Client: The site on this bacterial AAA domain-containing protein mixes greasy helix faces with strand backbone and charged side chains. How can a nanobody cover the nonpolar parts without stranding the polar ones?

Target: MQERTIKQALHYLAAKYPVVTVTGPRQSGKTTLCRMTYPDRKYVNLEAPDVRQFAIDDPRGFLAECREGAILDEIQRTPDLLSHLQPMVDEDPNPGRFILTCSQQFNFREALSQSLAAGPAC

Starting nanobody: EVQLVESGGGLVQPGGSLRLSCAASGRTSNTYIMGWYRQAPGKGRELVAGINLNDGSTGYADSVKGRFTISRDNAKNTLYLQMNSLRPEDTAVYYCAFILVDGGPGFVVLHIYWGQGTLVTVSS

Folding the sequences together gives this model.
């Protein structure tokens, strides 16, 4: 069963795109999917208040700790981080470098429109 | 957004048959995968059957091959699972899932939509 599972779809797309965003409602299993697919990848939960505050206060410092790649969970909690992520990805578009999750109601398309131009929406 | 509604679950004796339906509404034009998953009590959610909409190929978990058939009505955005020769180990809540993909240079978004689930109980 090639690309017929959610996990296989994530893996396939992450081999082709430097950033893959997974959207869904809170109980959709999107976090579990990402962590099971990439168990050795650095995981960052942006719903955690101290983590979120670091990313807001010092986005460049935060992303420097994620330079090799990461799962950034619930990116809608820190939407301005996307503007800082864009130059990193443009400079080194290594496939699967970043796996993002966001809620289905987050206007990911609007948050990305000026920075990524062609980025898909949440 | 996409909304999925499952139906067709129920109580059936071993060896019996059920047909599950999943009606989709909303913006489904970018659907990449349709699938049926199930979750038995105390266990994780597992794939039962899937369709890749780019090439039309289907696939099945080994535990259901030869007994279950996934299909869709192209015109109605409805996914089906025909379940034959049911066994007690098939007892689970069955969920349909639609996976939509929006792509662009450098970024791709994978949208996961789940239905509410429909209970299938196989017991004498």
């Amino acid at each position: 069963m090639q690309e017929r599972t959610i996990k296989q779809a994530l893996h396939y797309l992450a081999a082709k795109y430097p950033v893959v965003t997974v959207t869904g409602p809170r109980q959709s299993g999107k976090t579990t999917l990402c962590r099971m697919t990439y168990p050795d990848r650095k995981y960052v939960n942006l719903e955690a208040p101290d983590v979120r505050q670091f990313a807001i206060d010092d986005p460049r410092g935060f992303l420097a700790e994620c330079r090799e790649g990461a799962i950034l969970d619930e990116i809608q909690r820190t939407p301005d981080l996307l503007s800082h992520l864009q130059p990193m990805v443009d400079e080194d578009p290594n496939p699967g470098r970043f796996i993002l999750t966001c809620s289905q109601q987050f206007n990911f398309r609007e948050a990305l429109s000026q920075s990524l131009a062609a980025g898909p929406a949440c | 957004e996409v909304q999925l509604v499952e139906s067709g679950g129920g109580l059936v004796q071993p060896g019996g048959s059920l047909r599950l339906s999943c009606a989709a509404s909303g913006r489904t034009s970018n659907t990449y995968i349709m699938g049926w998953y199930r979750q038995a009590p105390g266990k994780g959610r597992e794939l039962v059957a899937g369709i890749n909409l780019n090439d039309g190929s289907t696939g099945y978990a080994d535990s259901v091959k030869g007994r279950f058939t996934i299909s869709r009505d192209n015109a109605k955005n409805t996914l089906y699972l025909q379940m034959n020769s049911l066994r007690p180990e098939d007892t689970a809540v069955y969920y349909c899932a639609f996976i939509l993909v929006d792509g662009g240079p450098g970024f791709v978004v994978l949208h996961i939509y789940w239905g509410q689930g429909t209970l299938v109980t196989v017991s004498s």

Consultant: It has to match shape while giving buried polar groups a partner. All structures here are modeled, and every binding outcome is a prediction, not a measurement. In the starting model, the binder's CDR3 pairs backbone to backbone with target V19, T21 and T23, while CDR1 and CDR2 sit near the target's N-terminus. Numbering is sequential along each chain, not an antibody scheme. Each mutant alters the running best binder and is compared with it.

Client: Take S57N/Y113F. In CDR2, S57 hydrogen-bonds to target R4, and at the end of CDR3, Y113 lies against target Q104.

Consultant: This mutant is predicted to bind more weakly. F113 keeps the Q104 contact, but N57 finds no steady partner. The lost hydrogen bond is a plausible cause, though the missing tyrosine hydroxyl could also matter.

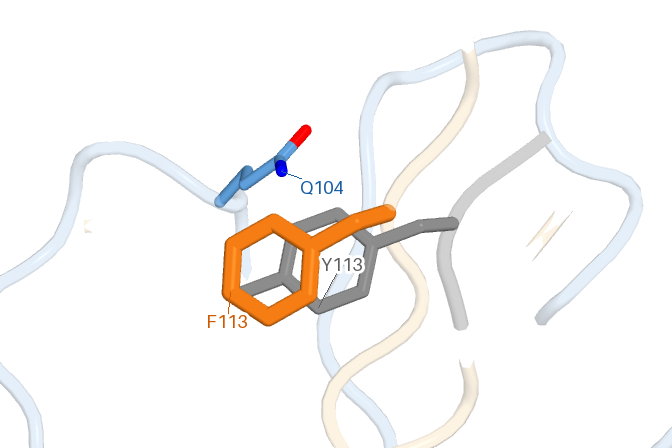
Y113F beside target Q104, with the old side chain gray, the new one orange and target residues blue. Only one of the repeated predictions is pictured each time, with dashes for its possible hydrogen bonds; the text goes by what most predictions agree on, which may be fewer bonds.

Client: What about D102G? This CDR3 aspartate only grazes target R109.

Consultant: Predicted affinity falls sharply. G102 makes no lasting target contact, but losing so faint a touch hardly explains the drop. Perhaps the negative charge near R109 helps, or glycine leaves the loop too flexible.

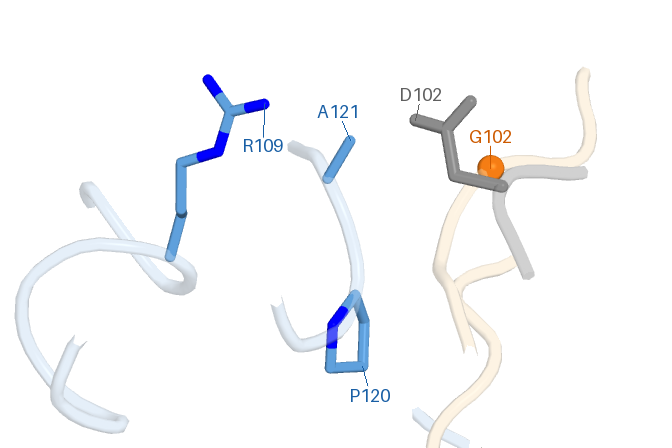
D102G with target R109, P120 and A121.

Client: And S57Q/L110S? S57 has its bond to target R4. L110, in CDR3, rests on target A9 and L10 and pairs its backbone with T21 and T23.

Consultant: The pair ranks far lower, and the model cannot place the binder reliably, so there are no new contacts to read. A small polar serine probably suits that greasy helix face poorly, but the two substitutions cannot be separated.

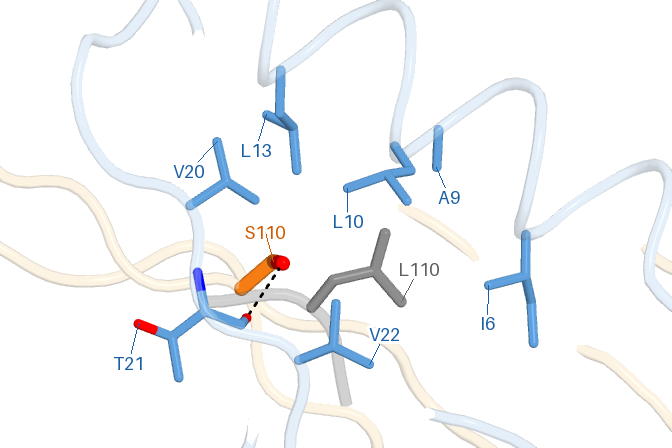
L110S amid target I6, A9, L10, L13 and V22.

Client: I112N also lies in CDR3. The isoleucine touches target I6 and V22, and its backbone bonds to T23 and Q104.

Consultant: It is predicted to diminish binding. N112 retains the backbone bonds and the I6 contact but loses V22, and binder W114 lets go of target S28. An amide is likely a poor replacement for hydrocarbon between nonpolar neighbors.

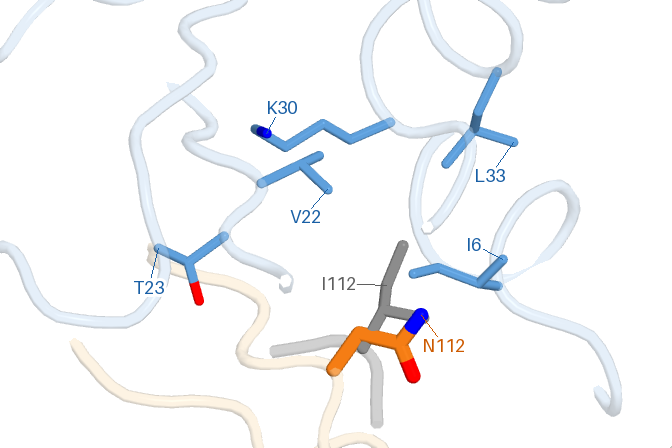
I112N with target I6, V22, T23, K30 and L33.

Client: How does I33L fare? In CDR1, I33 leans on target R4.

Consultant: Predicted affinity rises, and this mutant becomes the running best. Binder L33 touches target E3 as well as R4, and binder T58 gains a backbone hydrogen bond to R4. Leucine branches farther from the backbone than isoleucine, which may fit this N-terminal stretch better.

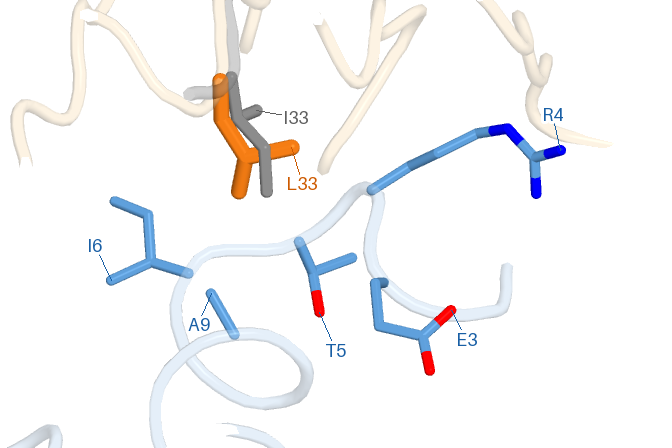
I33L alongside target E3, R4, T5, I6 and A9.

Client: With I33L in place, what does I99F do? I99, at the base of CDR3, contacts target I6.

Consultant: It is predicted to bind much more weakly. F99 still meets I6, but the binder shifts. Its L33 and T58 lose target R4, and its L47 loses target T5. The ring seems too bulky to fit without disturbing its surroundings.

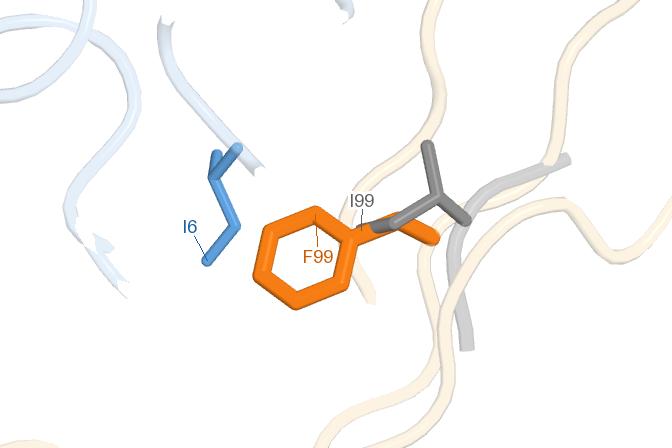
I99F next to target I6.

Client: Consider G106R/L110M, both in CDR3. G106 just skims target Y17, P18 and V19, while L110 sits on target A9 and L10.

Consultant: Together they are predicted to boost binding, and both are carried forward. R106 forms a salt bridge with target D90, lies against P18, V89 and P93, and pairs its backbone with V19. M110 keeps the strand pairing and spreads across target I6, A9, L10 and L13. Binder F107 also gains target V19, L85 and Q86. Arginine offers reach and a complementary charge, and methionine a flexible nonpolar chain, so either or both could be responsible.

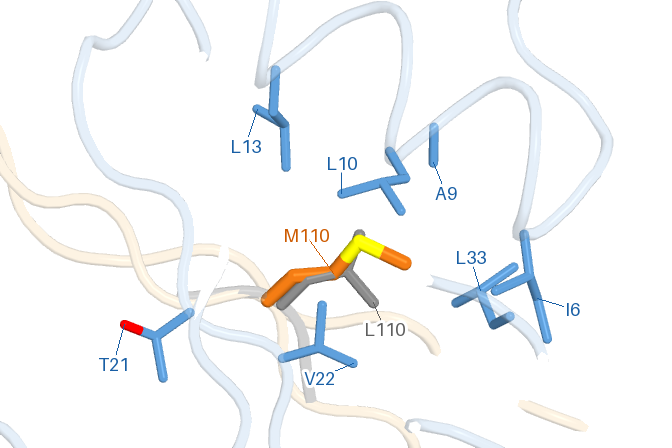
L110M among target I6, A9, L10, L13, T21 and V22.

Client: Then F107T/H111S? In CDR3, F107 now contacts target V19, L85, Q86 and L112, and H111 hydrogen-bonds to target T23.

Consultant: Predicted affinity is about unchanged, so the running best stays. The binder shifts, with T107 touching target V19 and L116 and S111 preserving the T23 bond. Neither ring appears indispensable in this combination, though one substitution could be offsetting the other.

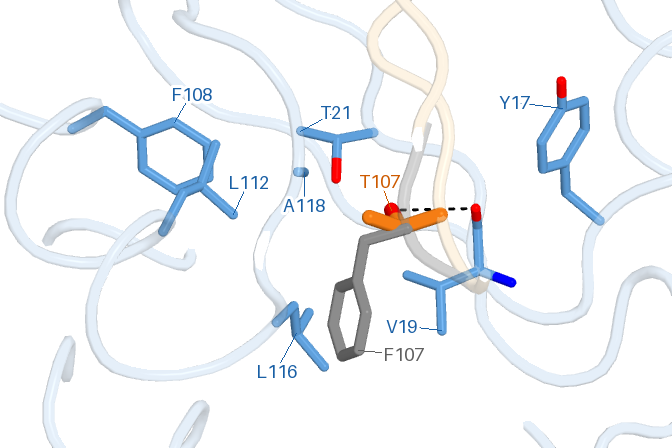
F107T with target V19, T21, F108, L112 and L116.

Client: Suppose it is F107L/I112M. F107 has those same neighbors, and I112 lies against target I6 and V22.

Consultant: That mutant ranks lower. L107 keeps target V19 and L112 and adds L116, but gives up L85 and Q86. M112 holds V22 and loses I6. Since threonine at 107 also loses L85 and Q86 without a net penalty, suspicion leans toward position 112, although neither substitution is isolated.

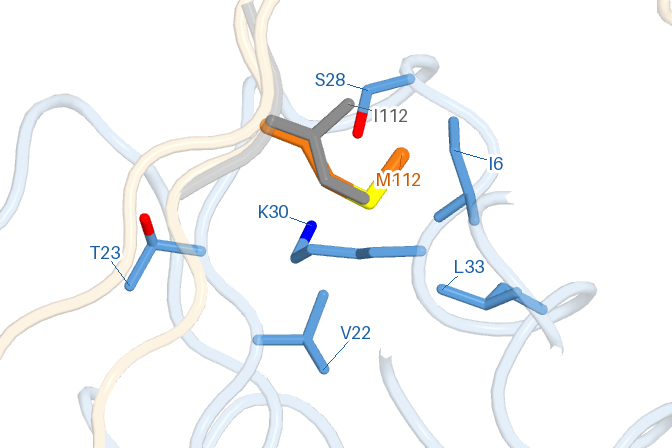
I112M near target I6, V22, T23, S28 and L33.

Client: What of N52D? This CDR2 asparagine hydrogen-bonds to the backbone of target E3.

Consultant: Predicted affinity falls, and D52 has no stable contact. Aspartate has nearly the same shape but cannot donate a side-chain hydrogen bond, and it brings negative charge near a glutamate. Either could explain the loss.

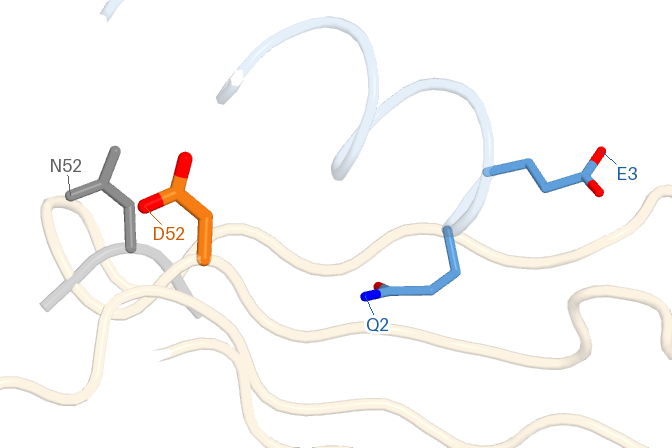
N52D beside target Q2 and E3.

Client: How about R106L/F107L? R106 bridges to target D90 and touches P18, V89 and P93, while F107 reaches target V19, L85, Q86 and L112.

Consultant: The mutant is predicted to bind more weakly. L106 retains target P18 and the backbone bond with V19, but loses the salt bridge, V89 and P93. L107 now meets target V19, F108 and P120. This fits a useful role for arginine, but F107L appears in both this mutant and the previous lower-ranked pair, so it may share the blame.

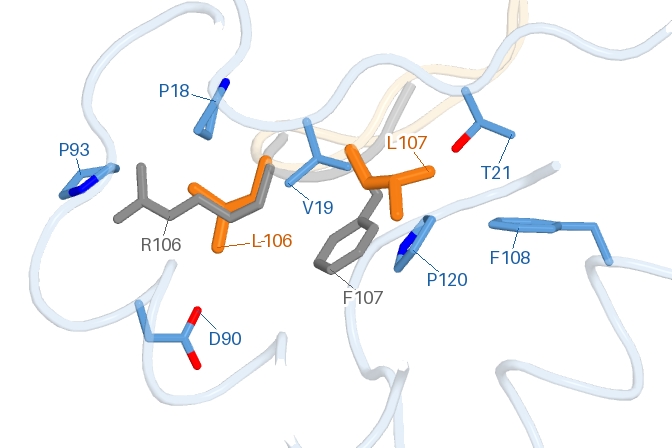
R106L/F107L with target P18, V19, D90, P93, F108 and P120.

Client: And T58P, in CDR2? The backbone of T58 hydrogen-bonds to target R4.

Consultant: It ranks about level and is not kept. P58 has no steady target contact, so that bond seems dispensable. It is therefore unlikely to be the whole explanation for the gain from I33L.

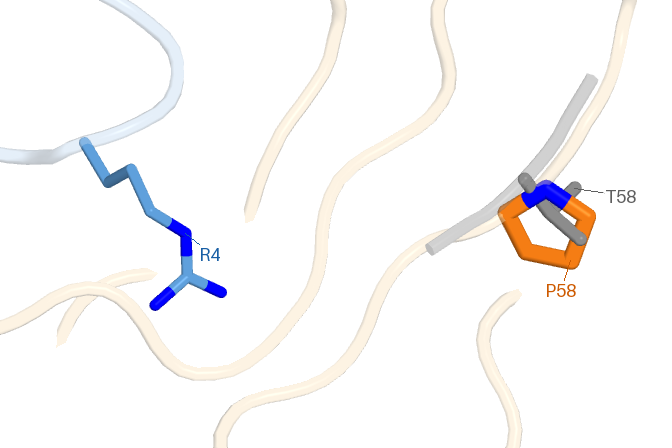
T58P near target R4.

Client: Take G50P/D102K. G50, in CDR2, is only just in reach of target R4, and in the running best D102 forms a salt bridge with target R109.

Consultant: These are predicted to diminish binding. P50 brushes target T5, while K102 loses the bridge and merely grazes target P120. Lysine near arginine should be unfavorable, and D102G also points to the value of aspartate here. Proline may add backbone strain of its own.

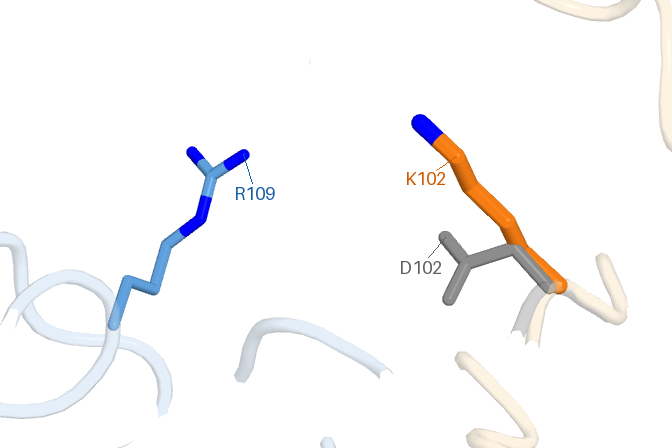
D102K with target R109.

Client: What happens with G50A/I99L? G50 has its faint touch on target R4, and I99 rests against target I6.

Consultant: Predicted affinity holds roughly steady, leaving the running best as it is. A50 settles against R4, whereas L99 leaves I6 and only skims target A9. Binder Y37 also loses I6, but M110 gains target V20 and V22. The gains and losses may cancel, and leucine seems easier to accommodate at 99 than phenylalanine.

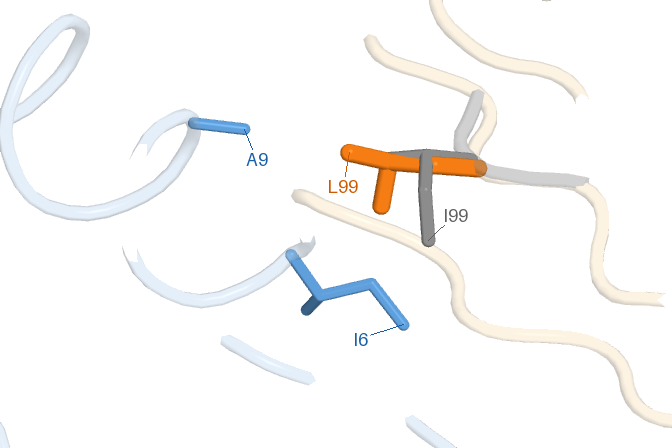
I99L with target I6 and A9.

Client: N52F/D55S changes CDR2 twice. N52 bonds to the backbone of target E3, and D55 has no regular partner.

Consultant: This one ranks lower. F52 lies against target T5 but cannot make the hydrogen bond, and S55 stays unengaged. Both replacements for N52 lose that bond and lower predicted affinity, which suggests it matters, though D55S may contribute here.

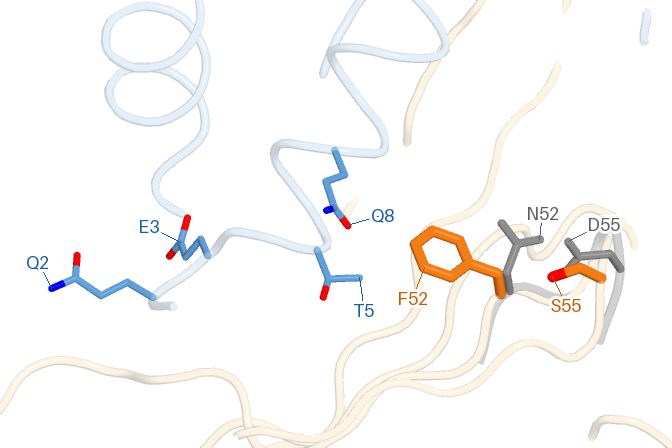
N52F/D55S with target Q2, E3, T5 and Q8.

Client: What about D55Q/T58D? D55 is free of steady contacts, and T58 has its backbone bond to target R4.

Consultant: The mutant is predicted to bind about as tightly as the running best, which stands. Q55 finds no partner, and D58 keeps the backbone bond without forming a salt bridge to R4. Placing an opposite charge nearby does not guarantee a pairing.

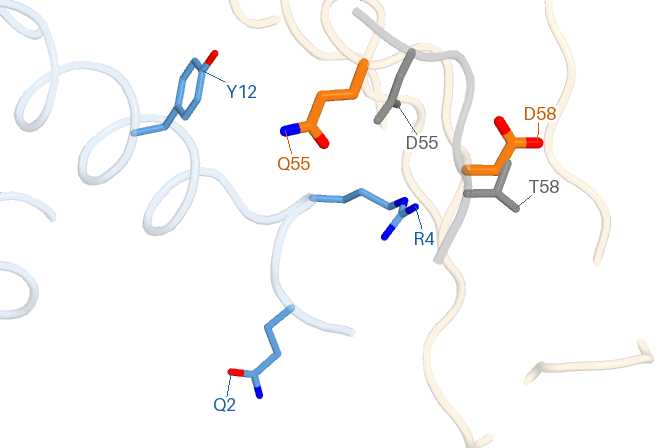
D55Q/T58D with target Q2, R4 and Y12.

Client: And D55G alone, removing that unpartnered side chain?

Consultant: There is no appreciable change in predicted affinity, and it is not adopted. G55 makes no steady contact either. Binder N54 gains a hydrogen bond to target Y12, with no evident net benefit.

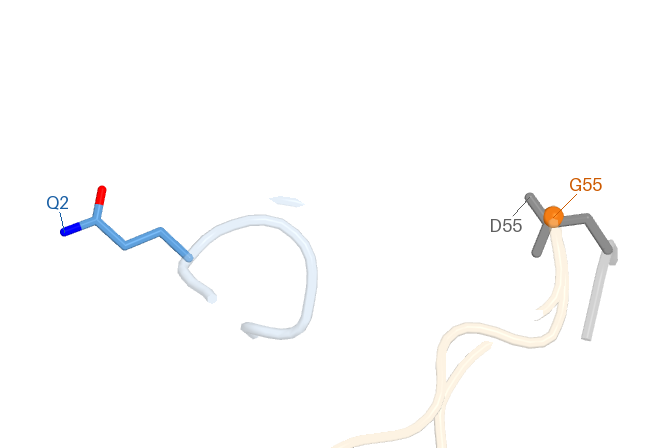
D55G near target Q2.

Client: How does G50L/H111E do? G50 lightly touches target R4, and H111 hydrogen-bonds to target T23.

Consultant: Predicted affinity falls. L50 has no lasting contact, and E111 trades the T23 bond for a salt bridge with target R109. Binder F107 loses target L85, and V109 loses target T21. The bridge may not repay those losses, or leucine may be too large at 50.

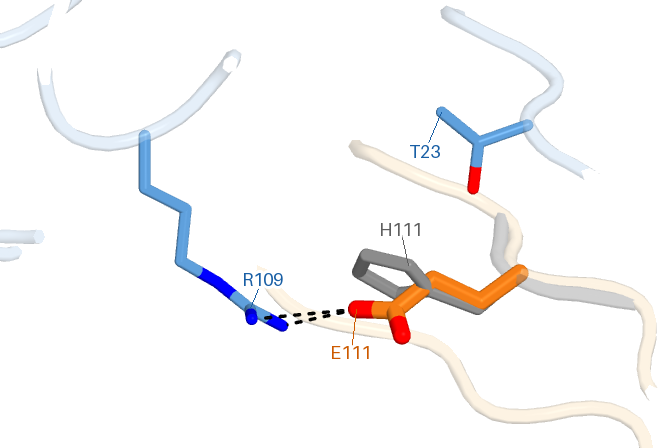
H111E with target T23 and R109.

Client: Which design comes out best overall?

Consultant: The one carrying I33L/G106R/L110M. It is predicted to bind far more tightly than the start, and its modeled interface is confident.

Final nanobody: EVQLVESGGGLVQPGGSLRLSCAASGRTSNTYLMGWYRQAPGKGRELVAGINLNDGSTGYADSVKGRFTISRDNAKNTLYLQMNSLRPEDTAVYYCAFILVDGGPRFVVMHIYWGQGTLVTVSS

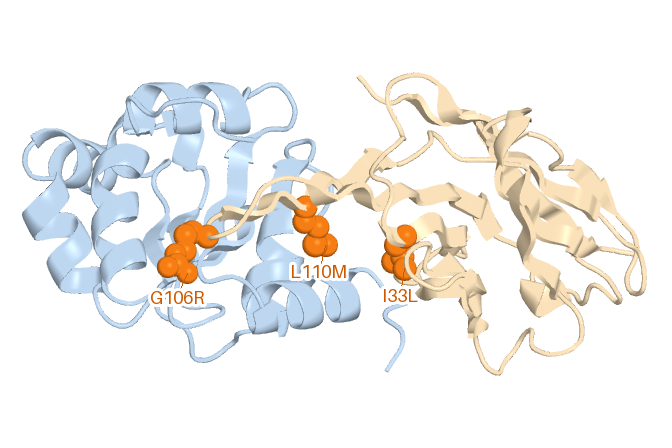
The whole final complex, with the target pale blue, the binder pale orange and the side chains that differ from the start as orange spheres.

Client: So what does this target want from a binder?

Consultant: The predictions favor a CDR3 that pairs with the target strand from V19 to T23 and covers the neighboring helix with nonpolar side chains. That means methionine or leucine at binder 110, isoleucine at 112 and a moderately sized aliphatic residue at 99. Around that core, they favor aspartate at 102 facing target R109 and, on evidence from paired substitutions, arginine at 106 reaching target D90.

Near the target's N-terminus, they favor leucine at binder 33 and asparagine at 52, probably with serine at 57 and glycine or alanine at 50. Binder positions 55 and 58 look tolerant, and 107 and 111 accept smaller residues together as the T23 bond survives.

The predictions argue against phenylalanine at 99, polar side chains at 112 and probably 110, removing or reversing the charge at 102, and giving up the hydrogen bond at 52. A new salt bridge or hydrogen bond alone is no assurance of higher predicted affinity.